Nanobody design against a Marasmiineae L-dopachrome isomerase

The target was an L-dopachrome isomerase from the Marasmiineae, a group of fungi. Its site combined several loops with a helix near the C-terminus.

Target sequence: MPTVEVKTNVKIDDVPAYILKLSKFSVETLSKPESYMNVIVSQNVPMSFNGTLDPAFQCTITSLGNINPDANVKYSAAFSKFFEETLKVPNDRGYITFIDPGRSHLGYQGTTFAELFGGKK

Starting nanobody: QVQLVESGGGSAQPGGSLRLSCAVSGSVDKIATAGWFRQAPGKQRELVARIIVRIDRRNYADSVKGRFTISRDNGWNTVYLQSNSLKPEDSAVYYCNVELAIPEIDELEMYWGQGTQVTVSS

Folding the sequences together gives this model.
């Protein structure tokens, strides 16, 4: 199920390759199968951080059942390192938002994860 | 965990019929979806028919509507695809697919059968 969305003002030379690289990294880091992984990368997006146009990013990670305070600290460290290595953006020039939408607020196959799991949760 | 074994493939003439079967073993009580996909040489694997178990909803590819019917037995031990009015373009390897709902990790797990060949003479 996870979605990983990245926006950056950095130019990425081979966006399709970057998407697939981020997908495999996300699979390992979030411990979720790639079969249900959805990745979006937006490059060259006009963006500021701390009032400057220097390299920066915004990242949103949506995932069921594995978003919590302790895990998020580890995810933040891993994703920040990934972006520093791949985009050359320092870890203090981007935010990573972690969202667990809940089964009933996540649609798939024309239904919800609550229905697919067979109940209220 | 489930194991999936397809059978019932083979050769048919245009306008003929085949009934594909998928024997399902293991954690059948966790099945969220069960269905059939097919893949012809040089083409992408495509959905043919699917059942969403909890709401008993059946979906079909437009190319097979009115000709193919997905069904199952009461215990979900077997999932069937009744394939009528067969056409040469229905020739493909047909795969059974099951998705299990795993509440402990809030995730689906996808399982595939080995595939069974359907060949409709041109």
């Amino acid at each position: 199920m996870p979605t990983v969305e990245v926006k950056t003002n950095v130019k990425i030379d081979d966006v399709p390759a970057y998407i697939l690289k981020l997908s495999k990294f996300s699979v390992e880091t979030l411990s979720k199968p790639e079969s249900y992984m959805n990745v979006i990368v937006s490059q060259n997006v006009p963006m500021s951080f701390n009032g400057t146009l220097d390299p920066a990013f915004q990242c949103t990670i949506t995932s069921l059942g594995n978003i919590n305070p302790d895990a998020n600290v580890k995810y933040s460290a891993a994703f920040s390192k990934f972006f520093e290595e791949t985009l050359k953006v320092p870890n203090d020039r981007g935010y990573i938002t972690f969202i667990d939408p809940g089964r009933s607020h996540l649609g798939y196959q024309g239904t919800t994860f609550a229905e697919l799991f067979g109940g209220k949760k | 965990q489930v194991q999936l074994v397809e059978s019932g493939g083979g050769s048919a003439q245009p306008g003929g019929s085949l009934r594909l079967s998928c024997a399902v073993s293991g954690s059948v009580d966790k099945i969220a979806t069960a269905g059939w996909f097919r893949q012809a040489p040089g083409k992408q694997r495509e959905l043919v028919a699917r059942i969403i178990v909890r709401i008993d909803r059946r979906n079909y590819a437009d190319s097979v509507k009115g000709r193919f019917t997905i069904s199952r037995d009461n215990g979900w031990n077997t999932v069937y695809l009744q394939s009528n009015s067969l056409k040469p373009e229905d020739s493909a390897v047909y795969y059974c697919n099951v998705e299990l709902a795993i509440p402990e990790i809030d995730e689906l797990e996808m399982y595939w059968g080995q595939g069974t060949q359907v060949t409709v003479s041109s």

On the target, the helix supplied F113, E115, L116 and F117, and the loops supplied M1, K32, P33, S35, Y36, L64, G65, R103, Y108 to T111 and G118 to K121. Numbering is sequential along each chain, not by an antibody scheme. All structures and changes in binding described here were computed, not measured.

Variant 1. Modelled with the target, the CDR3 mutation L108N gave a far weaker binder than the starting design. The leucine had rested against the target's Y36, Y108 and F113, whereas with asparagine the nanobody could not be placed reliably. A polar amide probably made a poor partner for those aromatic rings, and the starting design remained the running best.

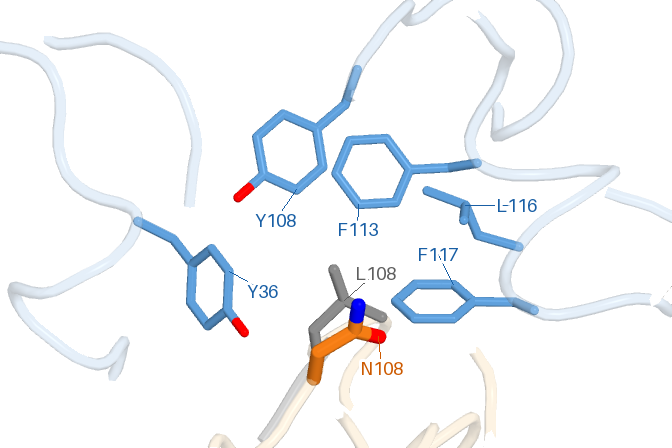
L108N is shown with the old side chain in gray, the new one in orange and target residues Y36, Y108, F113, L116 and F117 in blue. The close-ups each come from a single predicted structure, whose polar contacts are dashed; some don't hold up in repeat predictions, and the text doesn't count them.

Variant 2. Next came T33Y in CDR1, which worsened predicted binding. Threonine had only grazed the target's Q109 and L116, while tyrosine lay against Q109. Elsewhere, the binder's R54 and L108 gained contact with target F117, and R54 lost target E115. These shifts did not clearly explain the decline, and threonine stayed.

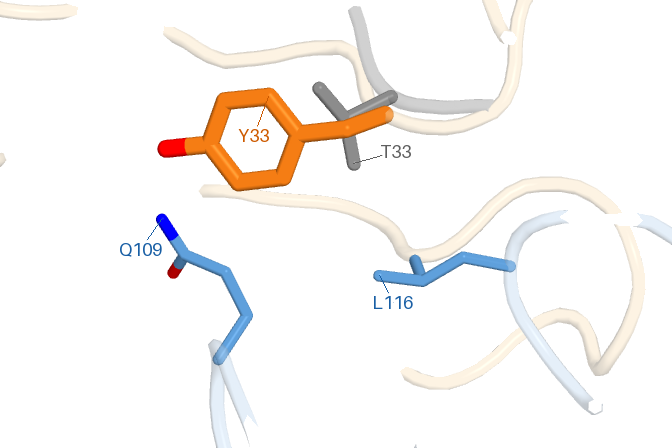
T33Y is shown with target residues Q109 and L116.

Variant 3. The prediction for D106Q in CDR3 was that binding stayed about the same. Glutamine kept the backbone hydrogen bond to target K32 and the packing against L64 and G65, and it replaced the salt bridge to target R103 with a hydrogen bond. A neutral polar partner for that arginine apparently sufficed here, but the mutation was not kept.

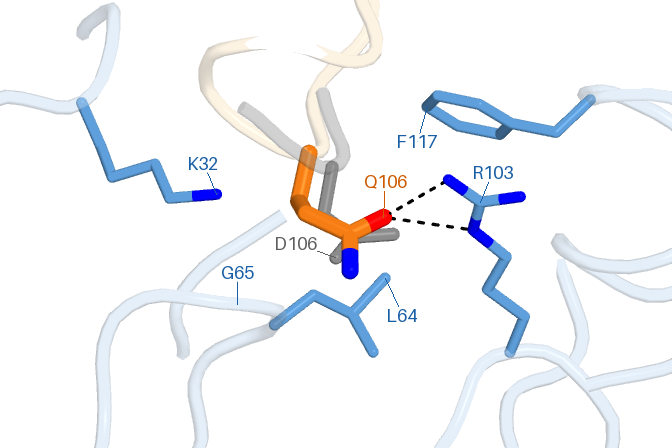
D106Q is shown with target residues K32, L64, G65, R103 and F117.

Variant 4. The I55R variant, altered in CDR2, seemed no different as a binder when modelled. Isoleucine had packed against target E115, and arginine formed a salt bridge with it. The cost of taking water from both charges may have cancelled the benefit of pairing them. Isoleucine was retained.

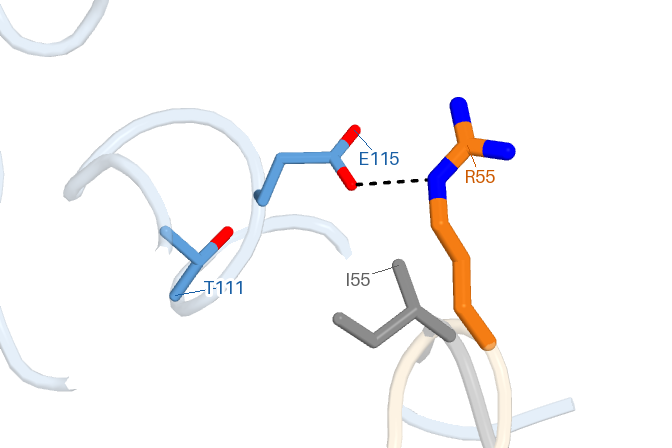
I55R is shown with target residues T111 and E115.

Variant 5. Then came I102D in CDR3, which left predicted binding essentially alone. Both side chains merely brushed target F117, although the binder's L108 gained contact with that ring. Position 102 probably contributed little to the interface, and the starting design still stood.

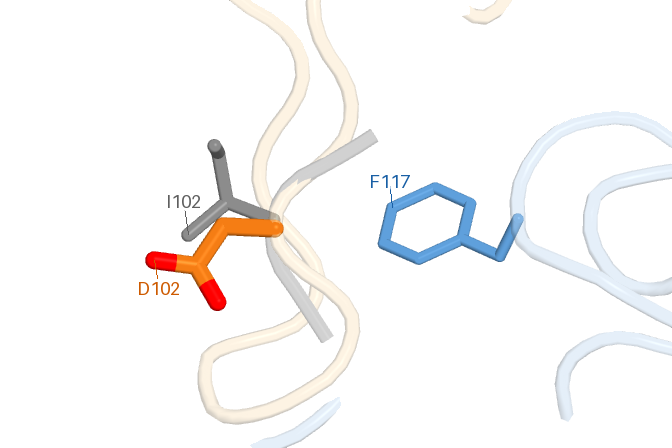
I102D is shown with target residue F117.

Variant 6. E107Y in CDR3 was predicted to strengthen binding. Glutamate had hydrogen-bonded to the backbone of target M1, lain against K32 and P33, and formed a salt bridge with K32. Tyrosine kept only the P33 contact. The binder's I105 also lost its backbone hydrogen bond to target K32, and its L108 exchanged target Y108 and F113 for F117. With so much lost, the contacts did not explain the gain, though burying the glutamate's charge may have been costly. This variant became the running best.

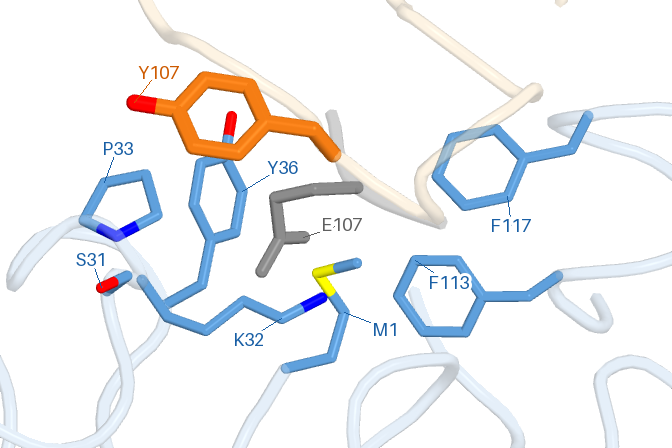
E107Y is shown with target residues including M1, K32, P33 and F117.

Variant 7. Modelled in complex, R54Y+P103D+Y107T appeared to bind more strongly than the running best. In CDR2, Y54 kept arginine's contacts with target E115 and G118 and added G119, plausibly because a flat ring fits well against glycine backbone. In CDR3, D103 gave up proline's contact with target F117 and added a salt bridge to target R103, while keeping the backbone hydrogen bond to it. T107 still touched target P33 and also hydrogen-bonded to K32. The binder's I105 regained its bond to target K32, and its L108 regained target Y108 and F113. This comparison could not divide the credit, and all three mutations were carried forward.

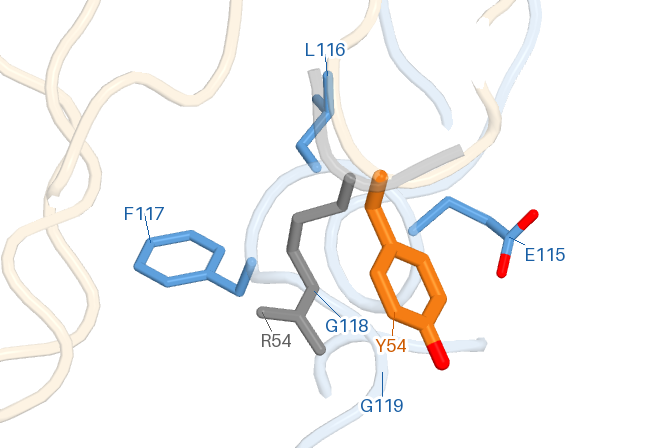
R54Y is shown with target residues E115, L116, F117, G118 and G119.

Variant 8. Next was L108M in CDR3, which improved predicted binding. Leucine had touched the target's M1, Y36, Y108, F113 and F117. Methionine let go of M1 and Y108 but reached L116. Its longer, flexible chain probably fitted the hydrophobic face of the helix better, suggesting that fit mattered more than the number of neighbours. The mutation joined the running best.

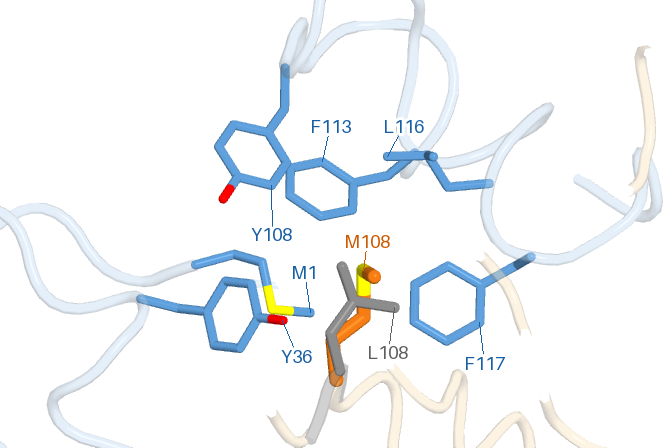
L108M is shown with target residues M1, Y36, Y108, F113, L116 and F117.

Variant 9. The prediction for Y54R+E99D+D103G was much weaker binding. In CDR2, R54 held target G118 but lost E115 and G119. In CDR3, the shorter D99 kept its hydrogen bonds to target Y36 and Q109 but no longer packed against Y36, and G103 could not form the salt bridge to target R103. The binder's M108 also lost target L116. New backbone hydrogen bonds from binder E109 and M110 to target Y36 evidently did not compensate. No single mutation could be blamed, and none was kept.

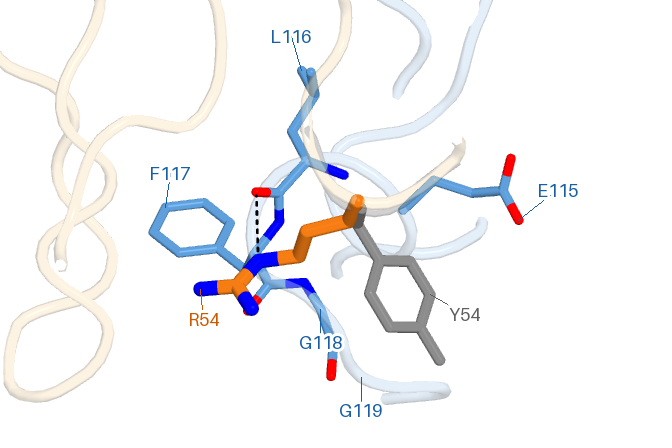
Y54R is shown with target residues E115, L116, F117, G118 and G119.

Variant 10. The A32V+Y54N+M108F variant, with a mutation in each CDR, was modelled as a far weaker binder. V32 settled against target L116, which alanine had scarcely reached. N54 hydrogen-bonded to the backbone of that leucine and kept target G118, but lost E115 and G119. F108 kept methionine's partners and added target Y108. Elsewhere, binder D103 gained target F117, while T107 lost its hydrogen bond to target K32 and M110 lost target S35. The losses may have outweighed the added packing, and the set was discarded.

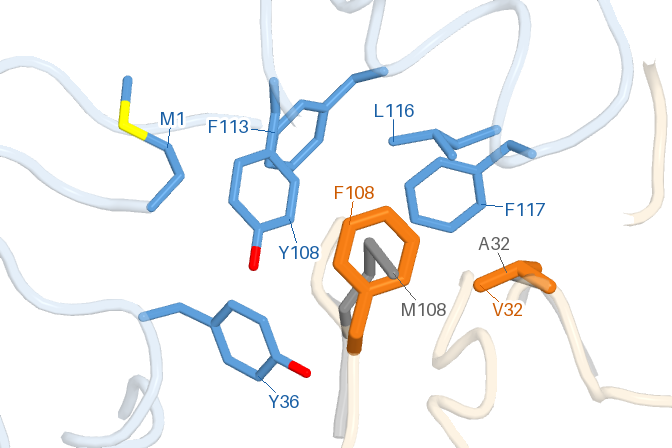
M108F and A32V are shown with target residues M1, Y36, Y108, F113, L116 and F117.

Variant 11. Then came D106S in CDR3, which greatly worsened predicted binding. Serine kept the backbone bond to target K32 and the contacts with L64 and G65, but lost aspartate's salt bridges to target R103 and K121. The binder's D103 also lost both its links to target R103, and I105 switched its backbone bond from target K32 to R103. A new salt bridge between binder E104 and target K120 did not make up the difference. Since glutamine had been tolerated in the starting design, serine's short reach may have mattered as well as its lack of charge. Aspartate stayed.

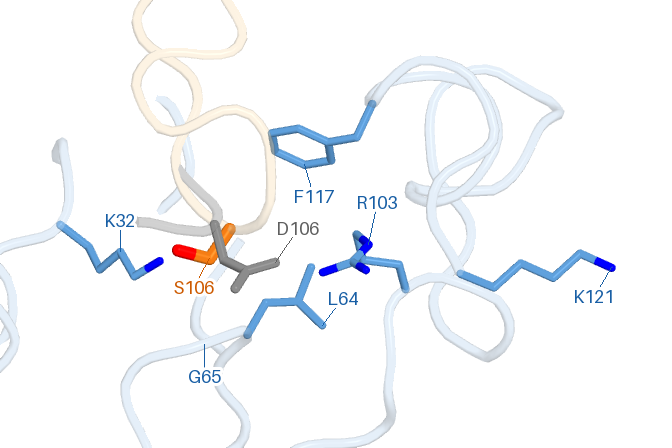
D106S is shown with target residues K32, L64, G65, R103, F117 and K121.

Variant 12. E99V in CDR3 was predicted to weaken binding sharply. Glutamate had hydrogen-bonded to target Y36 and Q109 and lain against Y36, whereas valine hardly touched that ring. The binder's M110 also lost target S35 and Y36, and T107 lost its bond to target K32. The glutamate probably anchored this part of the loop in a way that a short nonpolar side chain could not, and it was retained.

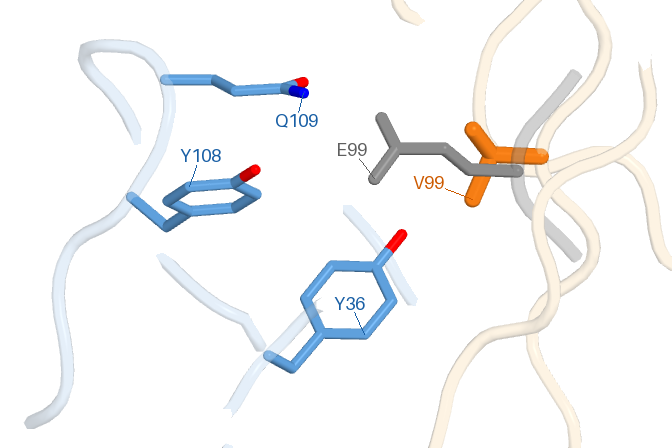
E99V is shown with target residues Y36, Y108 and Q109.

Variant 13. When modelled, I52W+Y54D+D106N looked a far weaker binder, with no dependable placement on the target. In CDR2, I52 had lightly touched target Q109, T111 and L116, and Y54 had covered E115, G118 and G119. In CDR3, D106 had paired with target R103 and K121. Crowding by tryptophan, repulsion between D54 and target E115, and lost salt bridges were all possible causes, but could not be separated. The running best was unchanged.

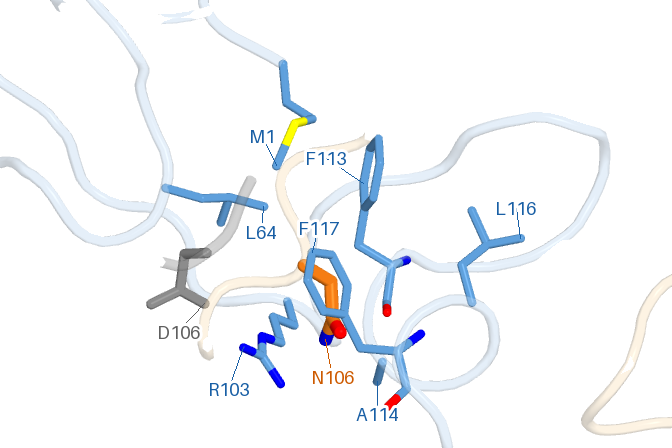
D106N is shown with the variant laid onto the earlier design's pose, among target residues including L64, R103, F113 and F117.

Variant 14. Next was M108F alone, which worsened predicted binding. In CDR3, phenylalanine kept target Y36, F113, L116 and F117 and added M1. As in variant 10, however, binder T107 lost its hydrogen bond to target K32 and M110 lost target S35. The rigid ring probably displaced its neighbours in the loop, and methionine stayed.

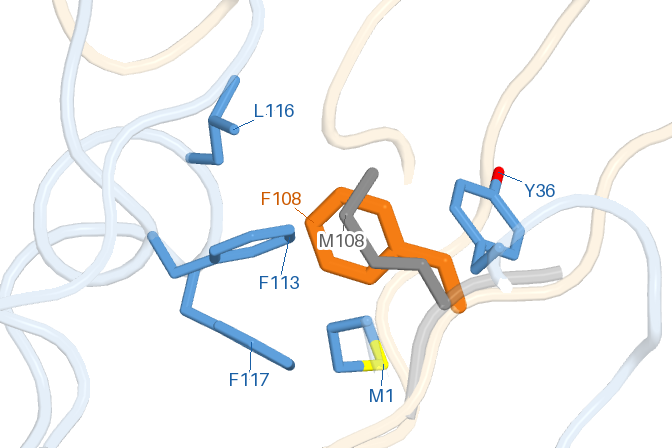
M108F is shown with target residues M1, Y36, F113, L116 and F117.

Variant 15. The prediction for T107Y in CDR3 was weaker binding. Tyrosine lay against target K32 and P33 but lacked threonine's hydrogen bond to K32. Binder I105 lost its backbone bond to the same lysine, M108 lost target L116, and M110 lost target S35. Tyrosine had earlier outperformed glutamate, but a small neutral hydrogen-bonding side chain seemed to suit the loop better still. Threonine was kept.

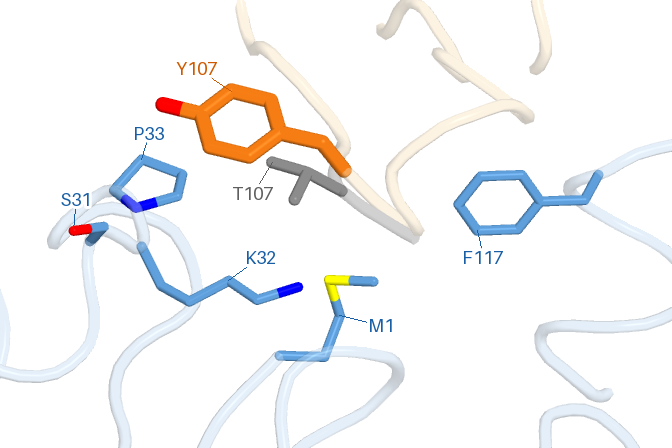
T107Y is shown with target residues M1, S31, K32, P33 and F117.

The best design overall was variant 8, which carried R54Y+P103D+E107T+L108M relative to the start. It was predicted to bind far better than the starting nanobody, and its interface was modelled with confidence.

Final nanobody: QVQLVESGGGSAQPGGSLRLSCAVSGSVDKIATAGWFRQAPGKQRELVARIIVYIDRRNYADSVKGRFTISRDNGWNTVYLQSNSLKPEDSAVYYCNVELAIDEIDTMEMYWGQGTQVTVSS

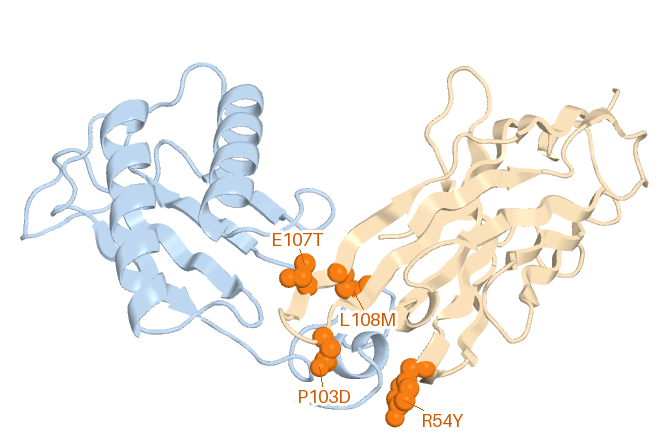
The whole final complex is shown with the target in pale blue, the binder in pale orange and the side chains that differ from the start as orange spheres.

The predictions favored an interface carried mainly by CDR3. Binder position 108 did best with a flexible hydrophobic side chain, methionine, against target Y36, F113, L116 and F117. Position 99 favored glutamate, bonded to target Y36 and Q109, and position 107 favored threonine beside target K32 and P33. Position 106 called for a side chain able to bond with target R103: aspartate served, as did glutamine in the starting design. Tyrosine at binder position 54 and aspartate at 103 belonged to the best combination, though neither was tested alone.

The predictions argued against asparagine or phenylalanine at binder position 108, valine at 99, serine at 106, tyrosine at 33, and glutamate or tyrosine in place of threonine at 107. New charges at 55 and 102 brought no expected benefit. Extra contacts alone were a poor guide, and the favored side chains fitted their own site while leaving the neighbouring bonds to target K32, Y36 and R103 intact.